Target: ribosome maturation factor RimM from Erysipelotrichia.

Target sequence: MEYVRVGNIVNTFGLKGEVKVKSHTDFDDIRFKVTQQLYIKYLNVFEPVVIKTYRVHKGFILVSFFDKEDINQVEKYKGCDIFIKKDDVHTLSEGVYYFFELQDCSVYYNNQKIGYVSSVEDGYQTILRINTENKEVLIPFVGEFIKEVNIETKRIDIDVIEGML

Starting minibinder sequence: GLEELAKEIEELVRQLQEAGELDREGLVRLFRLIMEFTQRLNKARKTAAPDPDDAEKLREIAERYHELLYQLRPLIRRYRRRKREEAQQ

Here is the predicted structure of the unmutated complex.
């Protein structure tokens, strides 16, 4: 079983089981997505945990875990690294991509090329900025609007409702 | 500001959830409001980062945003399912 480090627990935050995480990945909202199974390496054991809440605070990720809702349950993890299983990193259908892989991809709607990704906006929600013939279009990078991403052919297929473009 | 926009989005989500028939124009309006909210939230994150009090208030608003985004997804699925069923008739 192979694990990949995605962050480090630097401290607890508050009394209700949140911890501050220093991220070691570019796609924090995907890696630390609510319900994502991760592993804390504690006393040389990879303990499974499941993300209950996720938010960003001054460049730190604040997360909590199911069944660990009190500071007393998470205080022991201070200084521990957080990992994801390598097999979970390769789940492309769940949208694990680097910004550089998405930039300059051709964007298709109804099998017609409408433009290309001119930039990827980071923030509380990743947004694709798409340059079309007539205007710039913004699409949230979420599964409801992103039909398919093919990094090898540099192609993104979107699925939106008429009028959203 | 952002609080007022969040309330407008929440009210529109409630109206669409209770509607017997989802209309396209309502969903497009909801999408536009959510995109406006997202852009303002991302911009506010950058300007609030130096001040802990502003950042904490923004965290609370971001949690409401994520809830609103999750509520949009099932509405879109319901609309798409209805459109498929209509096409089969």
């Amino acid at each position: 079983m192979e694990y990949v480090r995605v962050g480090n627990i630097v401290n607890t935050f508050g009394l209700k089981g949140e911890v501050k995480v220093k991220s070691h990945t570019d796609f924090d909202d995907i890696r630390f997505k609510v319900t994502q199974q991760l592993y804390i390496k504690y006393l040389n054991v990879f303990e499974p945990v499941v993300i209950k809440t996720y938010r960003v605070h001054k460049g730190f990720i604040l997360v909590s875990f199911f069944d660990k809702e009190d500071i007393n349950q998470v205080e022991k993890y201070k200084g521990c690294d957080i990992f994801i299983k390598k097999d979970d990193v390769h789940t492309l259908s769940e949208g694990v991509y680097y910004f550089f892989e998405l930039q300059d991809c051709s964007v298709y709607y109804n099998n017609q090329k409408i433009g290309y990704v001119s930039s990827v906006e980071d923030g509380y929600q990743t947004i694709l900025r798409i340059n079309t013939e007539n205007k710039e279009v913004l699409i949230p990078f979420v599964g409801e609007f992103i039909k398919e991403v093919n990094i090898e052919t540099k192609r993104i297929d979107i699925d939106v409702i008429e009028g959203m473009l | 500001g952002l609080e007022e926009l969040a309330k407008e989005i929440e009210e529109l989500v409630r109206q669409l959830q209770e509607a017997g028939e989802l209309d396209r124009e309502g969903l497009v309006r909801l999408f536009r409001l959510i995109m406006e909210f997202t852009q303002r939230l991302n911009k506010a994150r950058k300007t609030a980062a130096p001040d802990p009090d502003d950042a904490e208030k923004l965290r609370e608003i971001a949690e409401r945003y994520h809830e609103l985004l999750y509520q949009l997804r099932p509405l879109i699925r319901r609309y798409r399912r209805r459109k498929r069923e209509e096409a089969q008739q």

All structures and outcomes here are computed predictions, not measurements.

In our computational screen, Ala49→Leu/Arg59→Ile is predicted to leave binding about unchanged. Ala49, in a binder loop, grazes target Lys58, whereas leucine there finds no lasting partner. On helix 3, Arg59 has no consistent target contact, and its replacement rests against target Val10. The added hydrophobic contact brings no net gain for the pair, so the starting design remains the current lead.

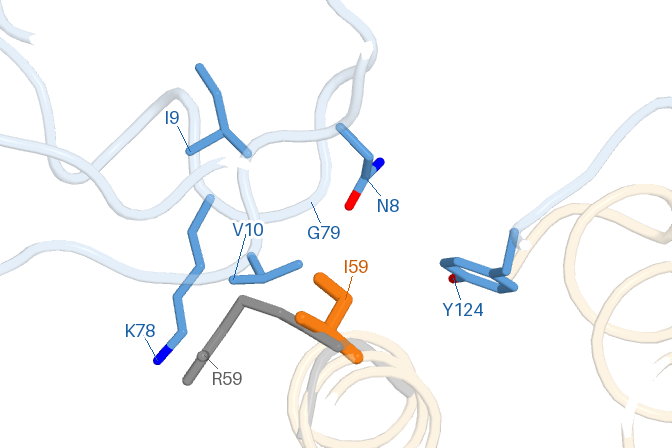
Arg59→Ile near target Val10 and Tyr124, with the old side chain in gray, the new one in orange and target residues in blue. These views use one predicted model apiece and draw its polar contacts as dashes; the text counts only contacts that most of the models share.

The binder bearing Arg77→Gln is expected to engage the target about as tightly as the current lead does. Arg77, on helix 3, forms a salt bridge with target Glu144, which neutral glutamine only brushes. The bridge may be dispensable because binder Arg73 and Arg80 also pair with that glutamate in the lead. Arg77 stays.

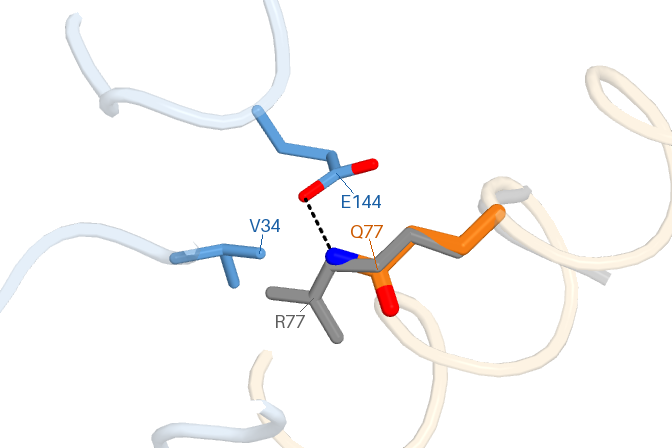
Arg77→Gln with target Val34 and Glu144.

The Val28→Trp/Phe31→Leu mutant is modelled as about as good a binder as the current lead. On helix 2, tryptophan lies against target Gly163 just as valine does. Leu31 keeps the phenylalanine's contact with target Met164 but trades Pro140 and Phe145 for Ile161. The binder shifts, so that its Arg24 leaves target Ile161 and Glu162 while its Lys83 forms a salt bridge with Glu162. These gains and losses may offset one another, and neither mutation is kept.

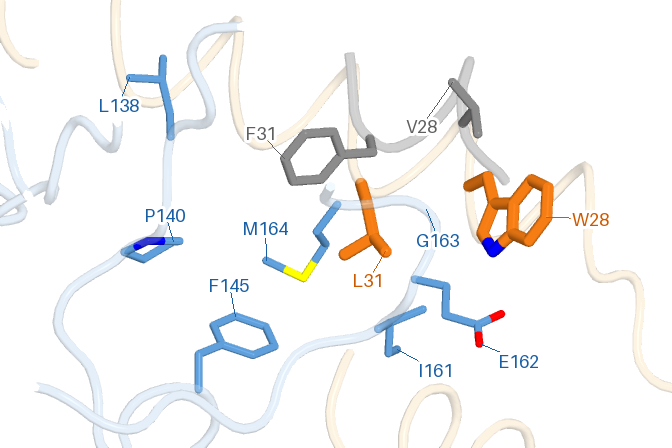
Val28→Trp/Phe31→Leu among target Pro140, Phe145, Ile161, Gly163 and Met164.

Introduced into the binder, Arg80→Pro lowers the predicted affinity. From helix 3, Arg80 forms salt bridges with target Glu144 and Asp159 and hydrogen bonds to the backbone of both. The mutant cannot be placed reliably on the target. Proline cannot make those bonds, but it also lacks the backbone hydrogen that a helix needs, so distortion of helix 3 is a plausible cause. The mutation is dropped.

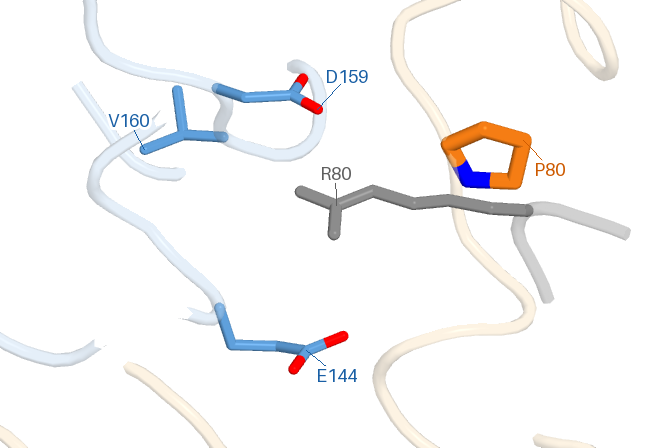
Arg80→Pro overlaid on the lead's pose, beside target Glu144, Asp159 and Val160.

Change: Tyr65→Phe. Predicted effect on the binder's hold on the target: neither tighter nor looser. With or without its hydroxyl, this helix 3 ring sits against target Gln125, which suggests that the hydroxyl contributes little. Elsewhere, binder Met35 loses its contact with target Ile127. The current lead keeps Tyr65.

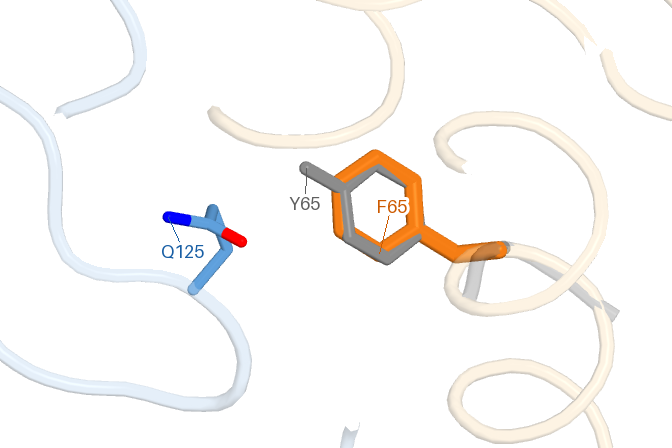
Tyr65→Phe beside target Gln125.

Against the target, the Arg80→Lys mutant is predicted to perform on par with the current lead. Lysine retains the packing, salt bridge and backbone hydrogen bond with target Asp159. Its links to target Glu144 disappear, as does the bridge from binder Arg73 to that residue. Arginine's full bonding network therefore appears unnecessary, although lysine offers no advantage and is not adopted.

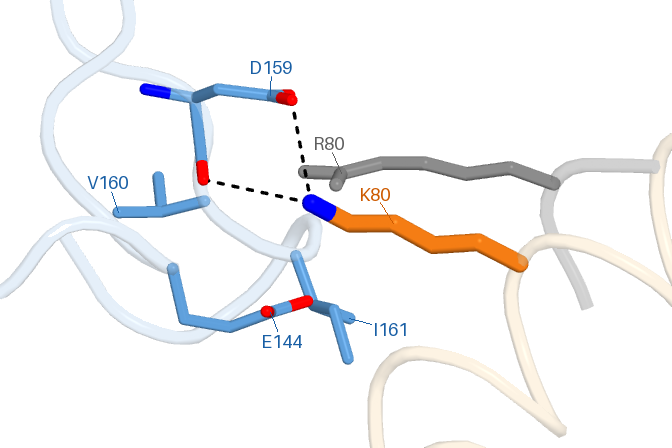
Arg80→Lys with target Glu144, Asp159, Val160 and Ile161.

Our screen predicts essentially unchanged binding for Leu27→Val/Leu58→Arg. Leu27 on helix 2 fits against target Ile161, while the shorter valine only skims Ile161 and Met164. Leu58 on helix 3 leans on target Tyr124, which arginine scarcely meets. Around target Glu144, binder Arg77 gains packing and binder Arg73 loses its salt bridge. Neither leucine's close fit seems essential, and the current lead stands.

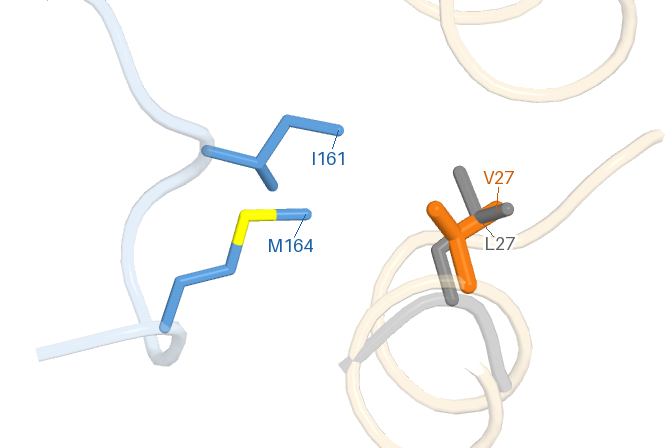
Leu27→Val near target Ile161 and Met164.

With Leu27→Asp/Leu58→Met, the binder is expected to engage the target less tightly than the current lead does. No dependable model of the complex emerges to show what becomes of the leucines' contacts with target Ile161 and Tyr124. Aspartate is the likelier culprit, since it would put a charge against hydrophobic Ile161, whereas methionine resembles leucine. The two mutations are not tested separately, and both are discarded.

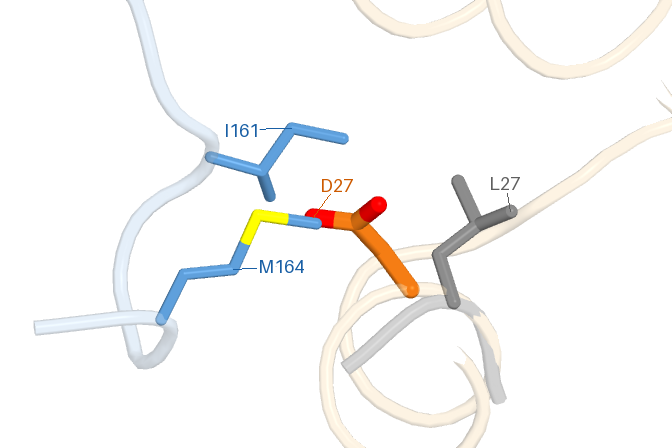
Leu27→Asp overlaid on the lead's pose, near target Ile161 and Met164.

The Phe31→Arg mutant is predicted to be a far worse binder than the current lead. Phe31 reaches from helix 2 into a hydrophobic patch formed by target Pro140, Phe145 and Met164. With arginine there, the binder's placement becomes uncertain. Burying a charge among nonpolar side chains means shedding water with little compensation, which probably explains the large loss. Phe31 is retained.

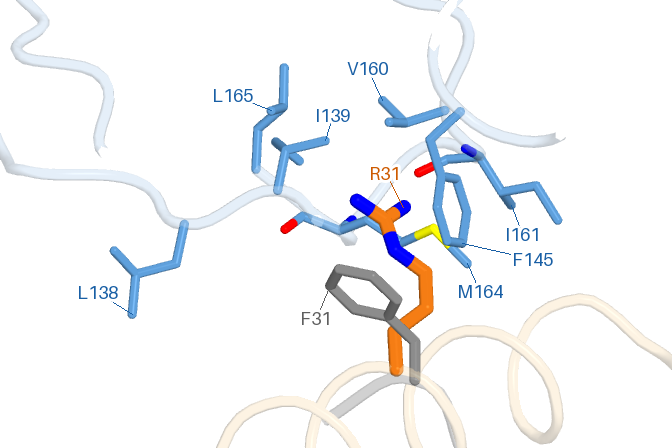
Phe31→Arg overlaid on the lead's pose, among target Leu138, Phe145, Ile161 and Met164.

Introducing Arg24→Gln/Ala55→Pro roughly conserves the computed affinity. On helix 2, Gln24 still touches target Ile161 but lacks the arginine's packing and backbone hydrogen bond with target Glu162. Binder Arg73 also loses its bridge to target Glu144. Position 55 makes no persistent target contact in either form, and proline may be tolerated there because it falls near the start of helix 3. Neither mutation is carried forward.

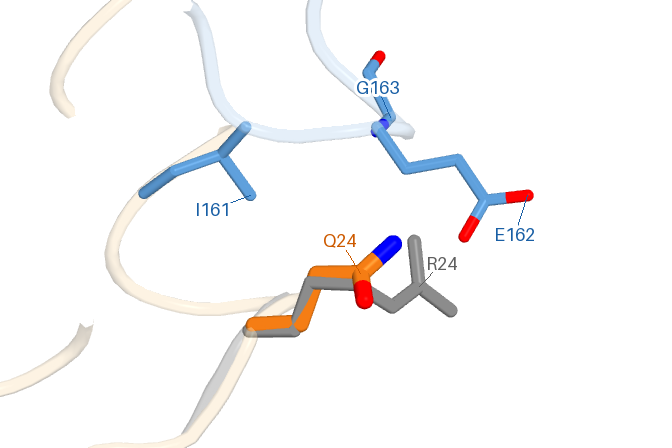
Arg24→Gln beside target Ile161, Glu162 and Gly163.

Change: Leu58→Lys/Arg59→Lys. Modelled effect on the binder's grip: about none. The binder settles in a shifted position, where both helix 3 lysines only graze target Tyr124. In the current lead, Leu58 rests on that ring and Arg59 has no regular partner. Position 58 again accepts a long, positively charged side chain, suggesting that it lies at the rim of the interface, within reach of water. The lead is unchanged.

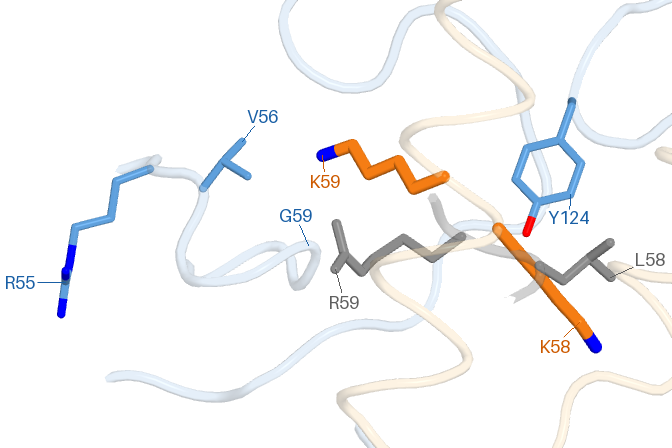
Leu58→Lys/Arg59→Lys with target Arg55, Val56, Gly59 and Tyr124.

The Phe31→Met mutant is computed to perform about as well against the target as the current lead. Methionine keeps target Phe145 and Met164 and exchanges Pro140 for Ile161. As the binder repositions, its His66, Glu67 and Tyr70 meet target Val34, Phe66 and Val50, respectively, and its Arg24 loses Ile161. Alongside leucine and arginine, this suggests that position 31 needs hydrophobic bulk more than an aromatic ring. Methionine is not taken up.

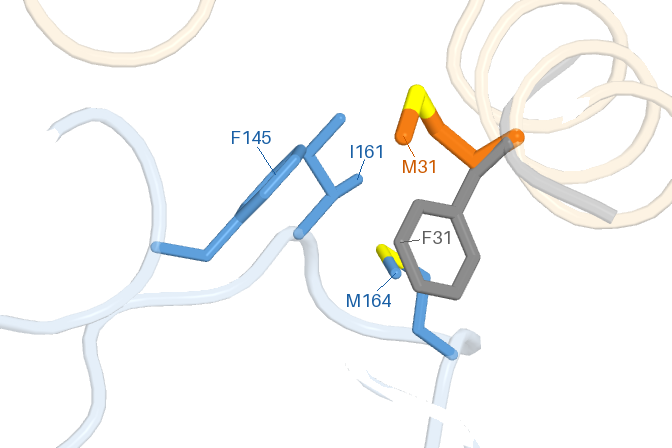
Phe31→Met among target Phe145, Ile161 and Met164.

In the screen, Leu72→Lys/Arg80→Tyr is predicted to weaken binding greatly. On helix 3 of the current lead, Leu72 just reaches target Phe145, and Arg80 bonds with target Glu144 and Asp159. The mutant gives no trustworthy bound structure. Lysine would bring a charge near the hydrophobic patch, while tyrosine would remove a charge that complements two acids. Either or both could be responsible, and the pair is rejected.

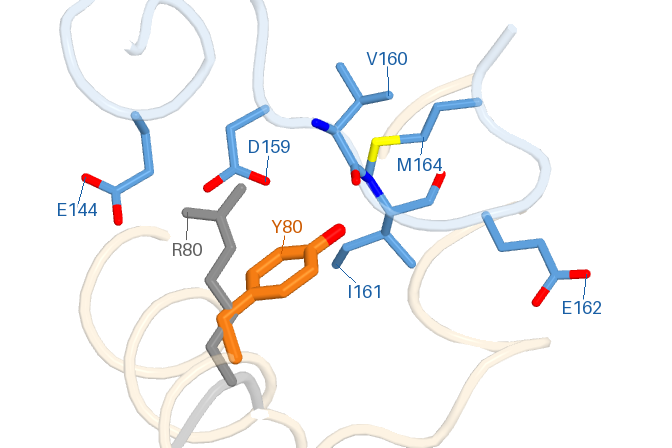
Arg80→Tyr overlaid on the lead's pose, near target Glu144, Asp159 and Ile161.

The binder bearing Arg32→Phe/Leu69→Phe is predicted to engage the target more tightly than the current lead does. Arg32 on helix 2 only brushes target Gly163, whereas Phe32 lies against target Met164. On helix 3, Leu69 makes glancing contact with target Gln125 and Val142, while Phe69 presses on both and on Pro140. The rings seem to fill loosely occupied space around the hydrophobic patch, though their separate contributions are unknown. This mutant becomes the current lead.

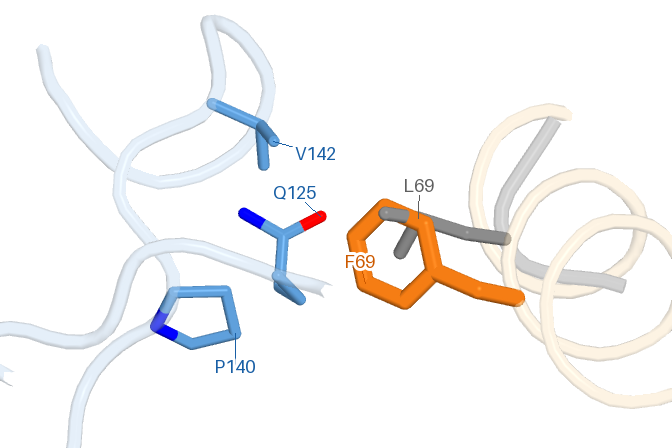
Leu69→Phe with target Gln125, Pro140 and Val142.

The Val28→Ala/Asn42→Met mutant is modelled as a much worse binder than the current lead. Both sites are on helix 2. In this lead, Val28 rests on target Gly163, and Asn42 lightly touches the target stretch from Glu121 to Tyr124. The mutant has no reliable placement, and these modest contacts do not account for so large a loss. Alanine might leave a gap, or methionine might suit the polar loop backbone poorly. Neither is kept.

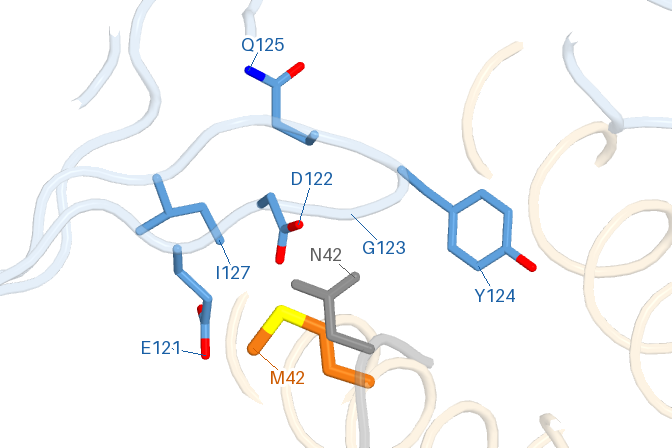
Asn42→Met overlaid on the lead's pose, beside target Glu121 through Gln125 and Ile127.

Placed in the current lead, Arg80→Phe leaves the expected affinity about the same. Here arginine forms a salt bridge with target Asp159 and hydrogen bonds to the backbone of Glu144 and Asp159. Phenylalanine instead lies along target Asp159, Val160 and Ile161, and this packing may compensate for the lost polar bonds. Charge thus seems optional at position 80, which casts suspicion on Lys72 in Leu72→Lys/Arg80→Tyr, although both the ring and the parent design differ. Arg80 stays.

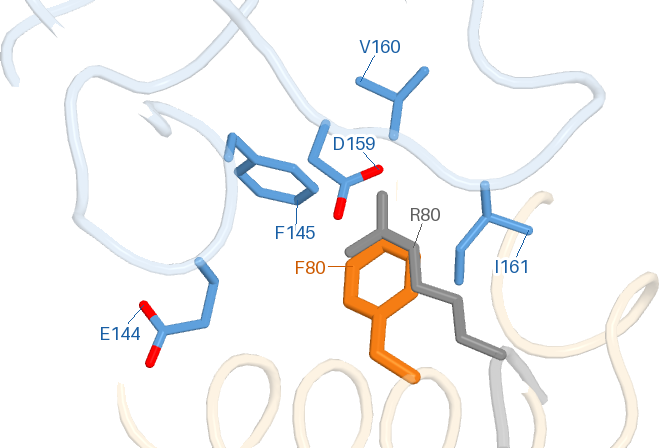
Arg80→Phe with target Glu144, Asp159, Val160 and Ile161.

Change: Phe31→Asp/Arg73→Met. Predicted effect on the binder's hold: far looser. The mutations remove the ring that covers target Pro140, Phe145 and Met164, along with a helix 3 charge that pairs with target Glu144. How the mutant would sit is unresolved. Earlier mutants lose the Arg73 bridge without evident cost, so a carboxylate in the hydrophobic patch is the likelier cause, though it is not tested alone. The current lead stands.

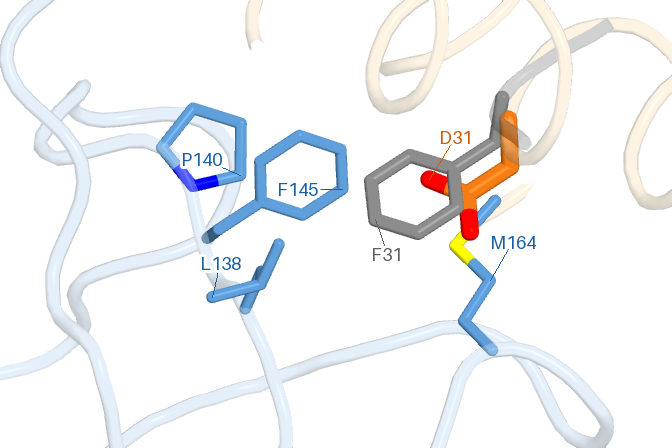
Phe31→Asp overlaid on the lead's pose, among target Leu138, Pro140, Phe145 and Met164.

Against the target, the Leu72→Phe mutant is predicted to perform far better than the current lead. Where leucine hardly reaches target Phe145, the larger ring rests against it, plausibly closing a gap between helix 3 and the hydrophobic patch. Binder Asn42 also gains packing with target Gly123, as does binder Arg73 with target Val142. Binder Arg45 comes close to target Arg5, but any repulsion appears to be outweighed. The mutation is carried forward.

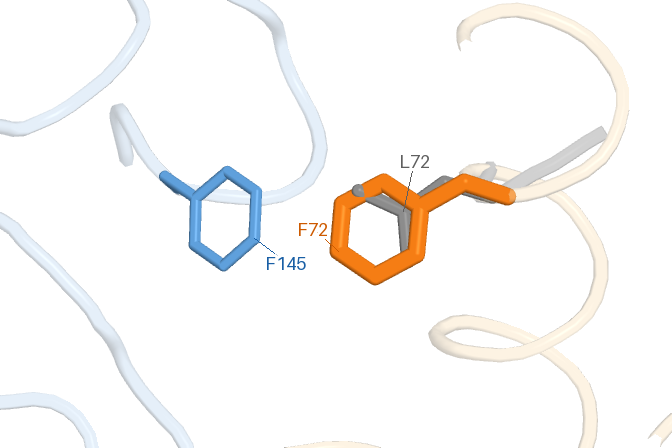
Leu72→Phe beside target Phe145.

The best design overall carries Arg32→Phe/Leu69→Phe/Leu72→Phe. Its interface is modelled with confidence, and it is predicted to bind far better than the starting design.

Final sequence: GLEELAKEIEELVRQLQEAGELDREGLVRLFFLIMEFTQRLNKARKTAAPDPDDAEKLREIAERYHELFYQFRPLIRRYRRRKREEAQQ

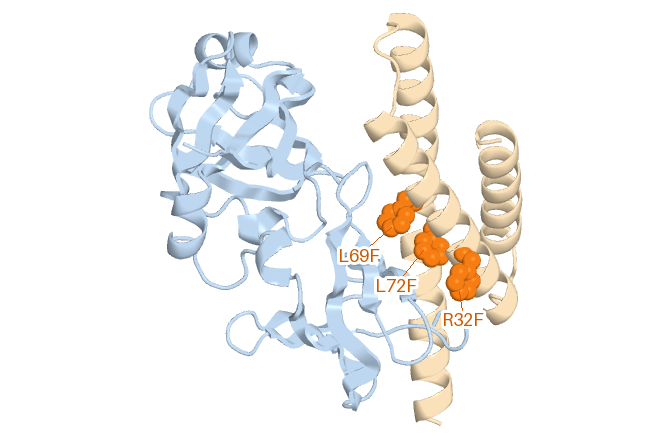
The final complex, with the target in pale blue, the binder in pale orange and the side chains of Arg32→Phe/Leu69→Phe/Leu72→Phe as orange spheres.

The predictions favor a binder whose helices 2 and 3 cover target Pro140, Val142, Phe145 and Met164 with large hydrophobic side chains. Binder position 31 appears central and accepts phenylalanine, methionine or, alongside Trp28, leucine. The gains come where phenylalanine turns a glancing contact into close packing, at position 72 by itself and at 32 and 69 as a pair.

Around that core, binder Met35 covers target Ile127, Leu138 and Pro140, and binder Ile76 and Tyr79 meet target Ile161. Binder Leu41, Asn42, Arg45, Ala62 and Tyr65 surround target Tyr124, though most of these supporting positions are untested. Binder arginines 73, 77 and 80 complement target Glu144 and Asp159, yet individual salt bridges look replaceable: position 77 tolerates glutamine, and 80 accepts lysine or phenylalanine.

The predictions disfavor charge at binder position 31 and proline at 80. On the weaker evidence of double mutants, they also argue against aspartate at 27, lysine at 72, and alanine at 28 combined with methionine at 42.